# Mutations in a nanobody modelled against a DUF6883 domain-containing protein

The target is a DUF6883 domain-containing protein from an unclassified Methylobacterium.

Target sequence: MRIQGEKIVGYLLNPMHPKGGSKAKFLLRFGFTAGQPNILADALVDHYVSAPDVQMIFDAVGSRRIVCEGPIKGVDGREPWIRSVWLIEEDLYGRLLTVIPLPARRNASS

Starting nanobody, numbered sequentially: QVQLVESGGGSVQPGESLRLSCQASGRITRRFFMAWYRQAPGKQRELVARILSNGITLYGDSAWGRFTISRDNTRNTVYLQMTSLNVEDTAVYYCNGVRVSSGLGPDDEDYWGRGTQVTVSS

Predicted starting complex, target first:
Amino acid sequence: MRIQGEKIVGYLLNPMHPKGGSKAKFLLRFGFTAGQPNILADALVDHYVSAPDVQMIFDAVGSRRIVCEGPIKGVDGREPWIRSVWLIEEDLYGRLLTVIPLPARRNASS
Amino acid sequence: QVQLVESGGGSVQPGESLRLSCQASGRITRRFFMAWYRQAPGKQRELVARILSNGITLYGDSAWGRFTISRDNTRNTVYLQMTSLNVEDTAVYYCNGVRVSSGLGPDDEDYWGRGTQVTVSS
Repeated sequence: MRIQGEKIVGYLLNPMHPKGGSKAKFLLRFGFTAGQPNILADALVDHYVSAPDVQMIFDAVGSRRIVCEGPIKGVDGREPWIRSVWLIEEDLYGRLLTVIPLPARRNASS
Repeated sequence: QVQLVESGGGSVQPGESLRLSCQASGRITRRFFMAWYRQAPGKQRELVARILSNGITLYGDSAWGRFTISRDNTRNTVYLQMTSLNVEDTAVYYCNGVRVSSGLGPDDEDYWGRGTQVTVSS
């Protein structure tokens, strides 16, 4: 699996990004910073390996994507839910495409 | 350190089945992703199958529909079930493991077994 540093600094943690600014404001709120991109990358790896909901789908051109839905552990200890989308490349590694905040799908019965 | 040991290789006839095993030992984490590669004489090494820690399985074109990768997490063992073997499947099969560091590469750690020979001949 691969996460590009430019995806983190230039998109996911860039509140000025035209398409990603709201995602950045979400992630920054939980303590991630562009100055330490490895911290968000590490949290995304942990989200990926432990996500309770994982699907593989095909996009419109036949490429495979992995979609993970589950918590991500913030620097502040909170665990908001996200959807992460990964493109499967020809070497069968997944490259991170995006992160989407999810509403808390809380288990009312714990 | 991680050590990978393949087993289950051998000689079979076309149309037969074979199951390869790869035992991983050492410091195995949830970030350790395992795969099977193969290298036929005169060819480049190619990815056969990969299993992700979340259970998703991925197959190269040559393995699609005939091979199944699976994992026993309690034994840190990955299997490759090969069916409908043909002479073009003759190769050395290698177990591969990658420990993902932060996901930002190139800090990932890459491990290889010594390989096990699979020979398909009539």

All structures and binding outcomes come from computed predictions of the interface, not from measurement.

## Round 1: Tyr59Ala and Val100Phe

The mutant carrying Tyr59Ala and Val100Phe is classified as affinity-reducing in the prediction. In the starting design, Tyr59 of CDR2 only grazes target Arg64 and Leu92, while Val100 of CDR3 rests on target Val45. The mutant has no reliable pose, so crowding by the larger phenylalanine is only a possibility. The starting design remains the incumbent.

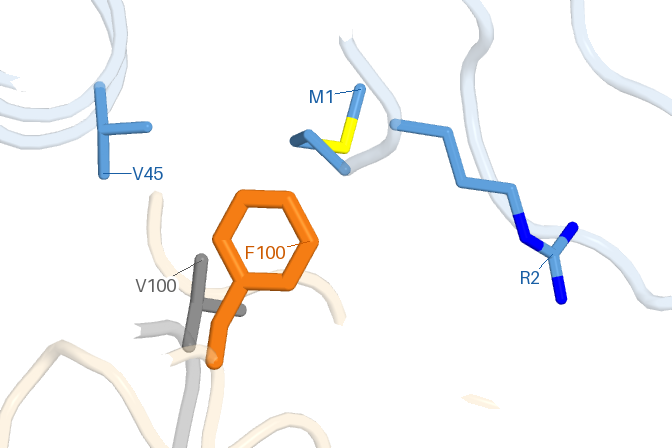
Val100Phe near target Met1, Arg2 and Val45, with the old side chain gray, the new one orange and target residues blue. These views use one predicted model apiece and draw its polar contacts as dashes; only those that persist from model to model count as bonds in the text.

## Round 2: Ser53Ile and Leu104Ser

Ser53Ile and Leu104Ser modify the binder, and its predicted affinity falls sharply. Ser53 of CDR2 lies against target Val49, and Leu104 of CDR3 against target Ile3, Asn38 and Ala41. The mutant cannot be placed with confidence. Small, polar serine plausibly removes a hydrophobic anchor, although the branched isoleucine may also interfere. Neither mutation is kept.

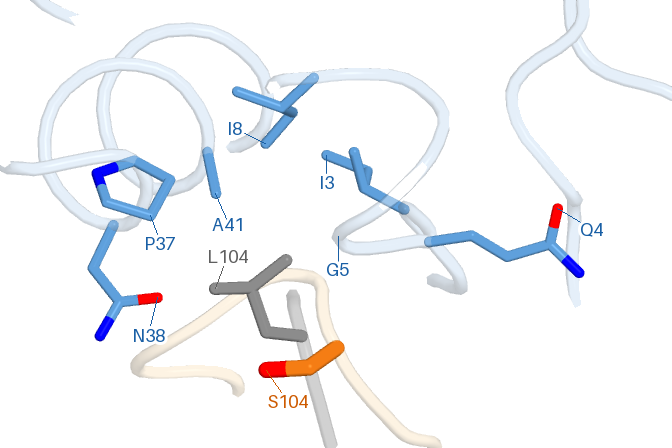
Leu104Ser near target Ile3, Pro37, Asn38 and Ala41.

## Round 3: Asn54His and Tyr59Ala

Asn54His with Tyr59Ala likely makes a tighter binder than the incumbent, according to the model. In CDR2, Asn54 packs only against target Val54. Histidine keeps that contact, adds packing on target Tyr48 and hydrogen-bonds to its backbone, which suggests that a polar ring suits this spot.

Ala59 just brushes target Leu92, and binder Arg50 gains a hydrogen bond to the backbone of target Asp91. Both mutations enter the incumbent. Tyr59Ala is thus tolerable here, which points toward Val100Phe as the liability in round 1.

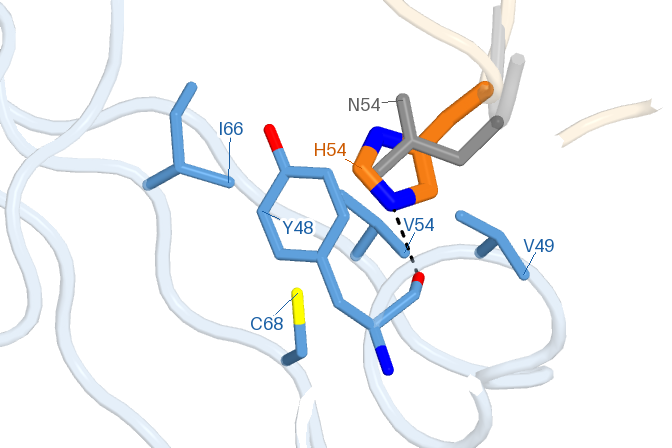
Asn54His near target Tyr48, Val49 and Val54.

## Round 4: Arg31Tyr and Ser102Lys

Following Arg31Tyr and Ser102Lys, the binder is predicted to bind much more weakly. Arg31 of CDR1 forms salt bridges with target Asp42 and Asp46. Tyrosine hydrogen-bonds to Asp46 and packs against target Val45 and Val49, but carries no charge.

In CDR3, Lys102 trades serine's backbone hydrogen bond with target Asp42 for a salt bridge to Asp46. This apparently fails to replace the arginine's hold on the acidic helix, and the incumbent stands.

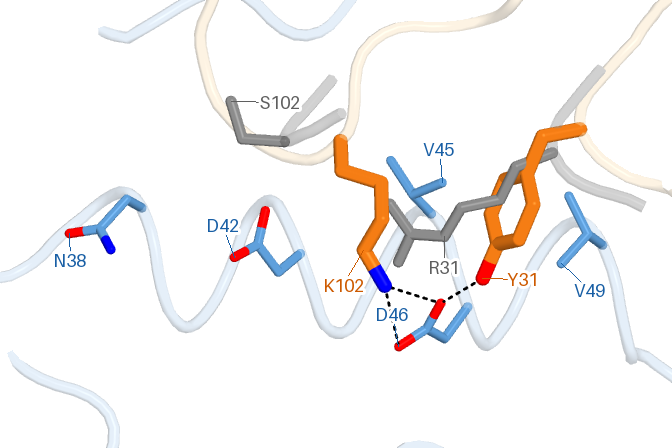
Arg31Tyr and Ser102Lys near target Asp42, Val45, Asp46 and Val49.

## Round 5: Val100Gln, Ser101Ile and Asp110Glu

In the model, the Val100Gln, Ser101Ile and Asp110Glu variant looks like a better binder than the incumbent. Gln100 preserves valine's packing against target Met1 and Val45 and adds a hydrogen bond to the Met1 backbone. A flexible side chain with a polar tip may fit where a rigid phenyl ring does not.

Ile101 gives up serine's faint contact with target Asp42, and binder position 110 makes no lasting contact either way. Gln100 is the likeliest contributor, though it is not tested alone. All three mutations are carried forward.

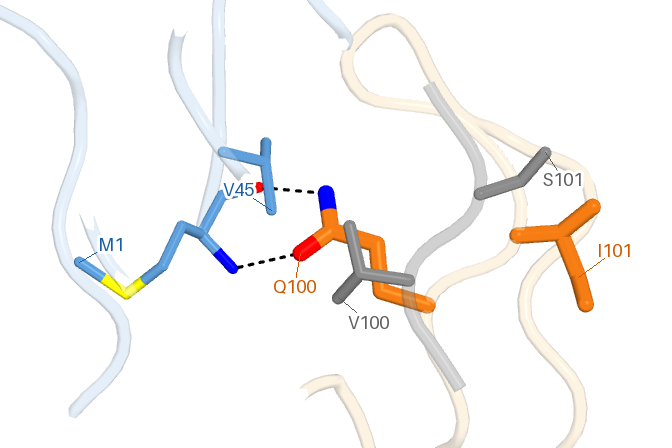
Val100Gln and Ser101Ile, shown with target Met1 and Val45.

## Round 6: Ile56Pro and Ser102Arg

Ile56Pro and Ser102Arg appear to improve predicted binding. In CDR2, Ile56 contacts target Val54, whereas proline settles against target Met56 and Ile66 and may stiffen the loop. Ser102 by now scarcely reaches target Asp42, but arginine packs against it and forms a salt bridge.

Binder Arg31 loses contact with Asp42 while keeping its bridge to target Asp46. Unlike in round 4, the added positive charge supplements Arg31, which may explain the different result. Both mutations join the incumbent.

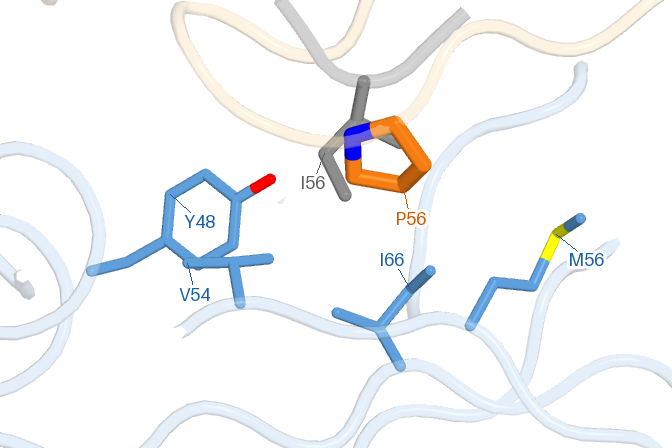
Ile56Pro near target Val54, Met56 and Ile66.

## Round 7: Leu52Arg and Leu58Arg

The Leu52Arg and Leu58Arg mutant is classified as strongly affinity-reducing in the prediction. In CDR2, Leu52 packs against target Met1 and Tyr93, and Leu58 against target Met56, Arg64, Ile88 and Leu92. No dependable pose emerges for the mutant. Long, charged side chains probably suit these largely hydrophobic sites poorly, and Arg58 could be repelled by target Arg64. Both leucines stay.

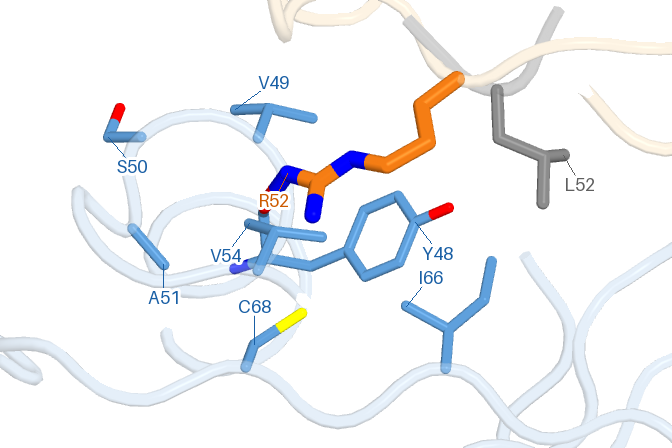
Leu52Arg near target Tyr48, Val49, Val54 and Ile66.

## Round 8: Phe33Leu and Gly103Arg

With Phe33Leu and Gly103Arg, modelled affinity drops steeply. Phe33 of CDR1 spans target Met1, Tyr48 and Tyr93, but leucine reaches only Tyr93. In CDR3, Arg103 lies against target Ile3 and lacks glycine's backbone hydrogen bond to target Asp42. Reduced aromatic packing and added bulk in the loop could each contribute. The incumbent is unchanged.

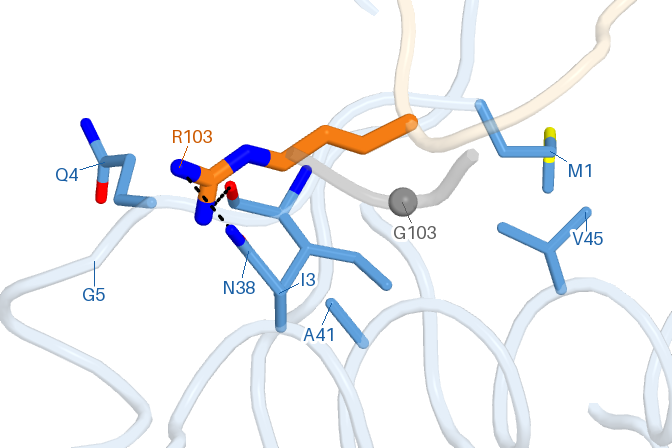
Gly103Arg near target Ile3, Asn38, Ala41 and Val45.

## Round 9: Phe33Ile and Arg50Asp

Phe33Ile with Arg50Asp is expected to make a much looser binder than the incumbent. Ile33 touches target Leu92 in place of the phenylalanine's partners. Arg50 of CDR2 hydrogen-bonds to target Tyr93 and the Asp91 backbone, and packs against target Leu92 and Tyr93.

Aspartate keeps the Leu92 contact and gains a salt bridge to target Arg64. That new charge pair seems insufficient to offset the lost packing and hydrogen bonds, and both mutations are discarded.

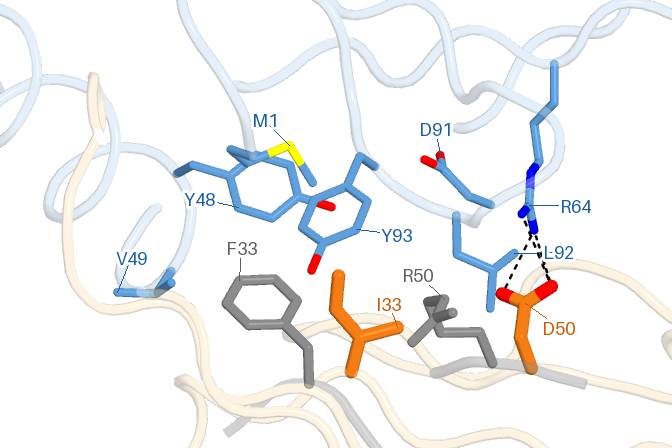
Arg50Asp and Phe33Ile near target Tyr48, Arg64, Asp91, Leu92 and Tyr93.

## Round 10: Phe33Tyr and Leu52Tyr

Following Phe33Tyr and Leu52Tyr, predicted binding is far weaker. Although it adds only a hydroxyl, Tyr33 merely skims target Met1 and Tyr93. Tyr52 packs against target Met1 and Tyr48 but loses leucine's Tyr93 contact and backbone hydrogen bond to Tyr48. Binder His54 also parts from target Tyr48, suggesting that the larger side chains disturb a shared site. Neither is retained.

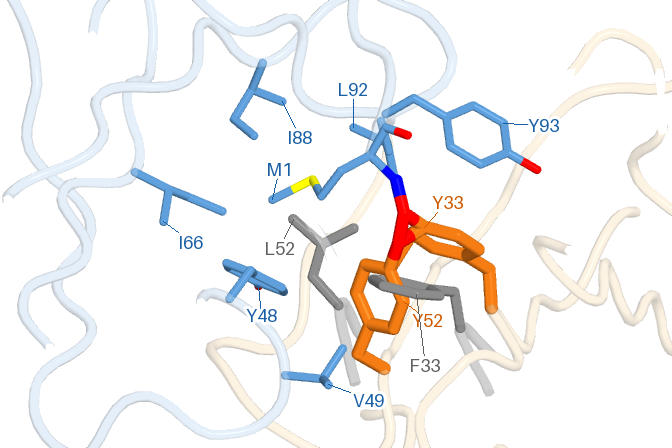
Leu52Tyr and Phe33Tyr near target Met1, Tyr48 and Tyr93.

## Round 11: Arg30Val and Arg102Tyr

The Arg30Val and Arg102Tyr variant looks like a worse binder than the incumbent in the model. In CDR1, Val30 still packs against target Val49 but lacks arginine's hydrogen bond to its backbone. Tyr102 cannot form a salt bridge and hardly contacts target Asp42.

Binder Arg31 regains its bridge to Asp42, perhaps cushioning the loss, while binder Phe33 and His54 lose contact with target Tyr48. The incumbent keeps both arginines.

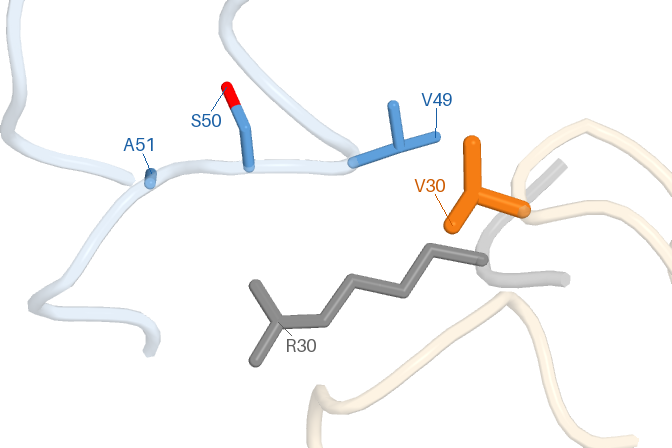
Arg30Val near target Val49, Ser50 and Ala51.

## Round 12: Arg31Gly and Ala59Tyr

Arg31Gly and Ala59Tyr appear to impair predicted binding severely. Glycine removes the salt bridge to target Asp46 and leaves only a glancing contact with target Val49. The restored Tyr59, like alanine, sits at the fringe of target Arg64 and Leu92. The missing charge is the more plausible cause, consistent with round 4, although binder His54 also loses its hold on target Tyr48. The incumbent stands.

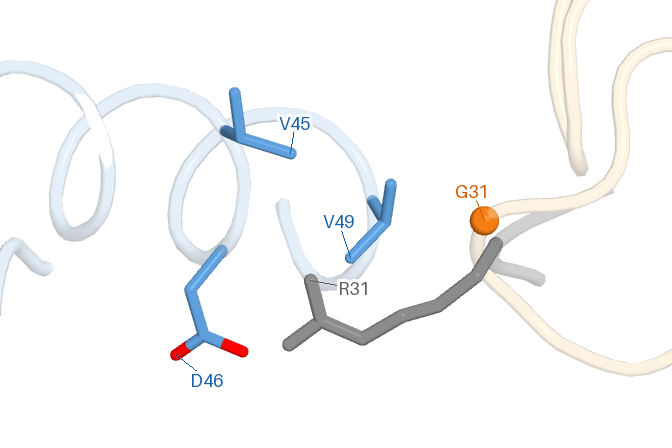
Arg31Gly near target Val45, Asp46 and Val49.

## Round 13: Phe33Val, Val98Met and Leu104Lys

The mutant combining Phe33Val, Val98Met and Leu104Lys is classified as strongly affinity-reducing in the prediction. Val33 retains only target Tyr93, which binder position 98 in CDR3 grazes as either valine or methionine. Leu104 nestles among target Ile3, Pro37, Asn38 and Ala41, whereas lysine just reaches Ile3. Thinner hydrophobic packing at both 33 and 104 probably accounts for the decline. None is kept.

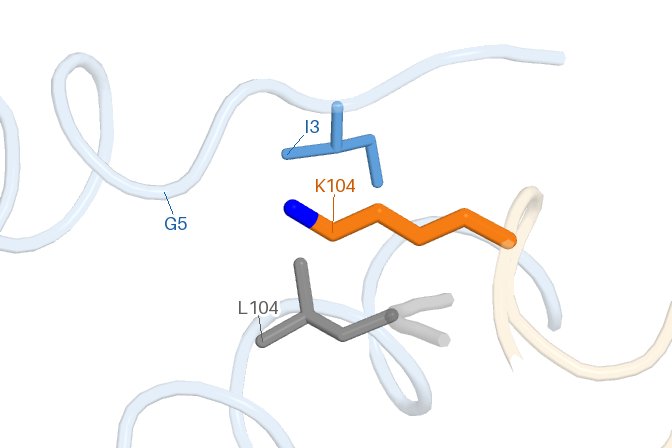
Leu104Lys near target Ile3 and Gly5, with the old binder superimposed on the new pose.

## Round 14: Leu58Val and Gly103Ser

Leu58Val and Gly103Ser modify the binder, and its computed affinity falls markedly. The shorter Val58 keeps target Arg64, Ile88 and Leu92 but loses target Met56. Ser103 retains the backbone hydrogen bond to target Asp42, adds another bond to it, and packs against target Ala41 and Val45.

These local changes do not readily explain so large a drop. Binder Phe33 and His54 both lose interactions with target Tyr48, so a wider shift may be involved. The incumbent is retained.

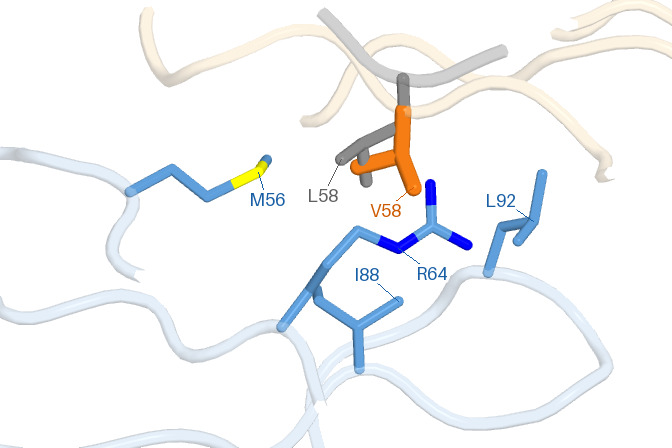
Leu58Val near target Met56, Arg64, Ile88 and Leu92.

## Round 15: Arg31Tyr, Ser53Asp and Ala59Gly

Arg31Tyr, Ser53Asp and Ala59Gly likely make a far looser binder, according to the model. Tyr31 again replaces the salt bridge to target Asp46 with a hydrogen bond and packing along the helix. Asp53, like serine, makes only marginal contact, but brings a charge near nonpolar target Val49. Gly59 gains a backbone hydrogen bond to target Arg64. The recurring loss of Arg31 is a likely factor, and all three mutations are dropped.

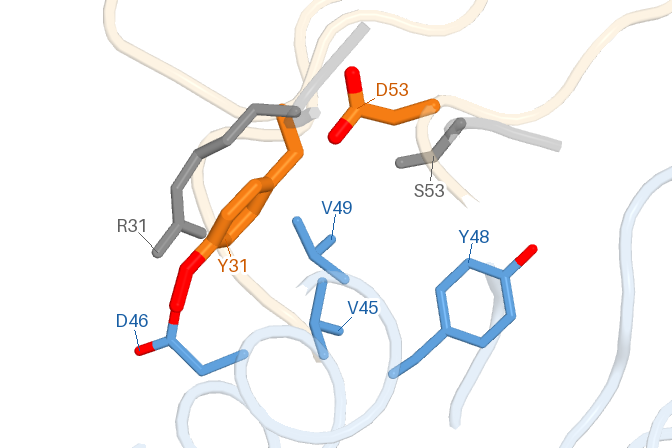
Arg31Tyr and Ser53Asp near target Val45, Asp46, Tyr48 and Val49.

## Round 16: Phe33Tyr and Leu52Arg

Following Phe33Tyr and Leu52Arg, the binder is predicted to bind much more weakly. Tyr33 makes only slight contact with target Met1, Val45, Tyr48 and Val49. Arg52 packs against target Tyr48 and hydrogen-bonds to the Tyr48 and Val49 backbones, but gives up leucine's contacts with target Met1 and Tyr93. Binder His54 loses its Tyr48 interactions, so the new bonds seem to displace existing ones. The incumbent stands.

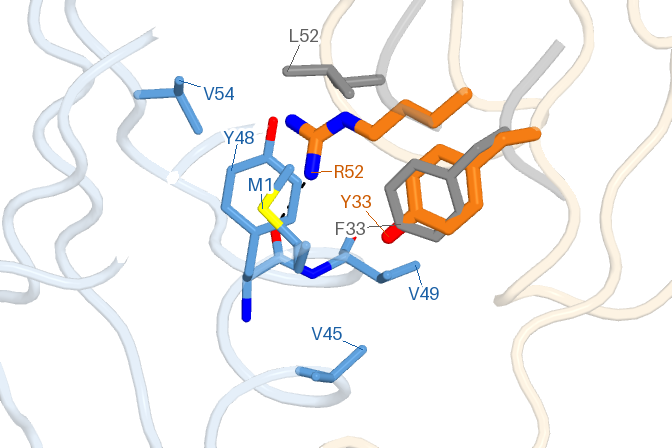
Leu52Arg and Phe33Tyr near target Met1, Val45, Tyr48 and Val49, with the old binder superimposed on the new pose.

## The resulting design

The best design is the incumbent from round 6, carrying Asn54His, Ile56Pro, Tyr59Ala, Val100Gln, Ser101Ile, Ser102Arg and Asp110Glu. Its interface is modelled with confidence, and it is predicted to bind far better than the starting nanobody.

Final sequence: QVQLVESGGGSVQPGESLRLSCQASGRITRRFFMAWYRQAPGKQRELVARILSHGPTLAGDSAWGRFTISRDNTRNTVYLQMTSLNVEDTAVYYCNGVRQIRGLGPDDEEYWGRGTQVTVSS

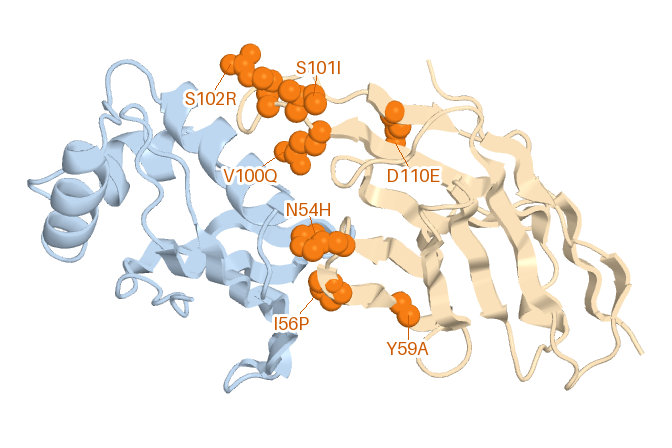
The whole final complex, with the target pale blue, the binder pale orange and side chains that differ from the start as orange spheres.

## What the target wants from a binder

Because mutations are always tested in combination, preferences at single positions are inferences. The predictions favor closely fitted nonpolar side chains: binder Phe33 and Leu52 against target Met1 and Tyr93, Pro56 and Leu58 around target Met56, and Leu104 beside target Ile3 and Ala41. Framework Leu47, never varied, adds packing on target Asp91 and Leu92.

They also favor arginine at binder positions 31 and 102, paired with target Asp46 and Asp42. Binder Arg30, Arg50, His54 and Gln100 each combine packing with a hydrogen bond to the target backbone, at Val49, Asp91, Tyr48 and Met1 respectively. Glycine is preferred at binder position 103.

The predictions disfavor removing the charge at binder position 31, shrinking Phe33 or adding a hydroxyl to it, and placing charged or polar residues at 52, 58 or 104. Added salt bridges or hydrogen bonds do not rescue variants that give up this packing, and lost contact with target Tyr48 repeatedly accompanies weaker predicted binding.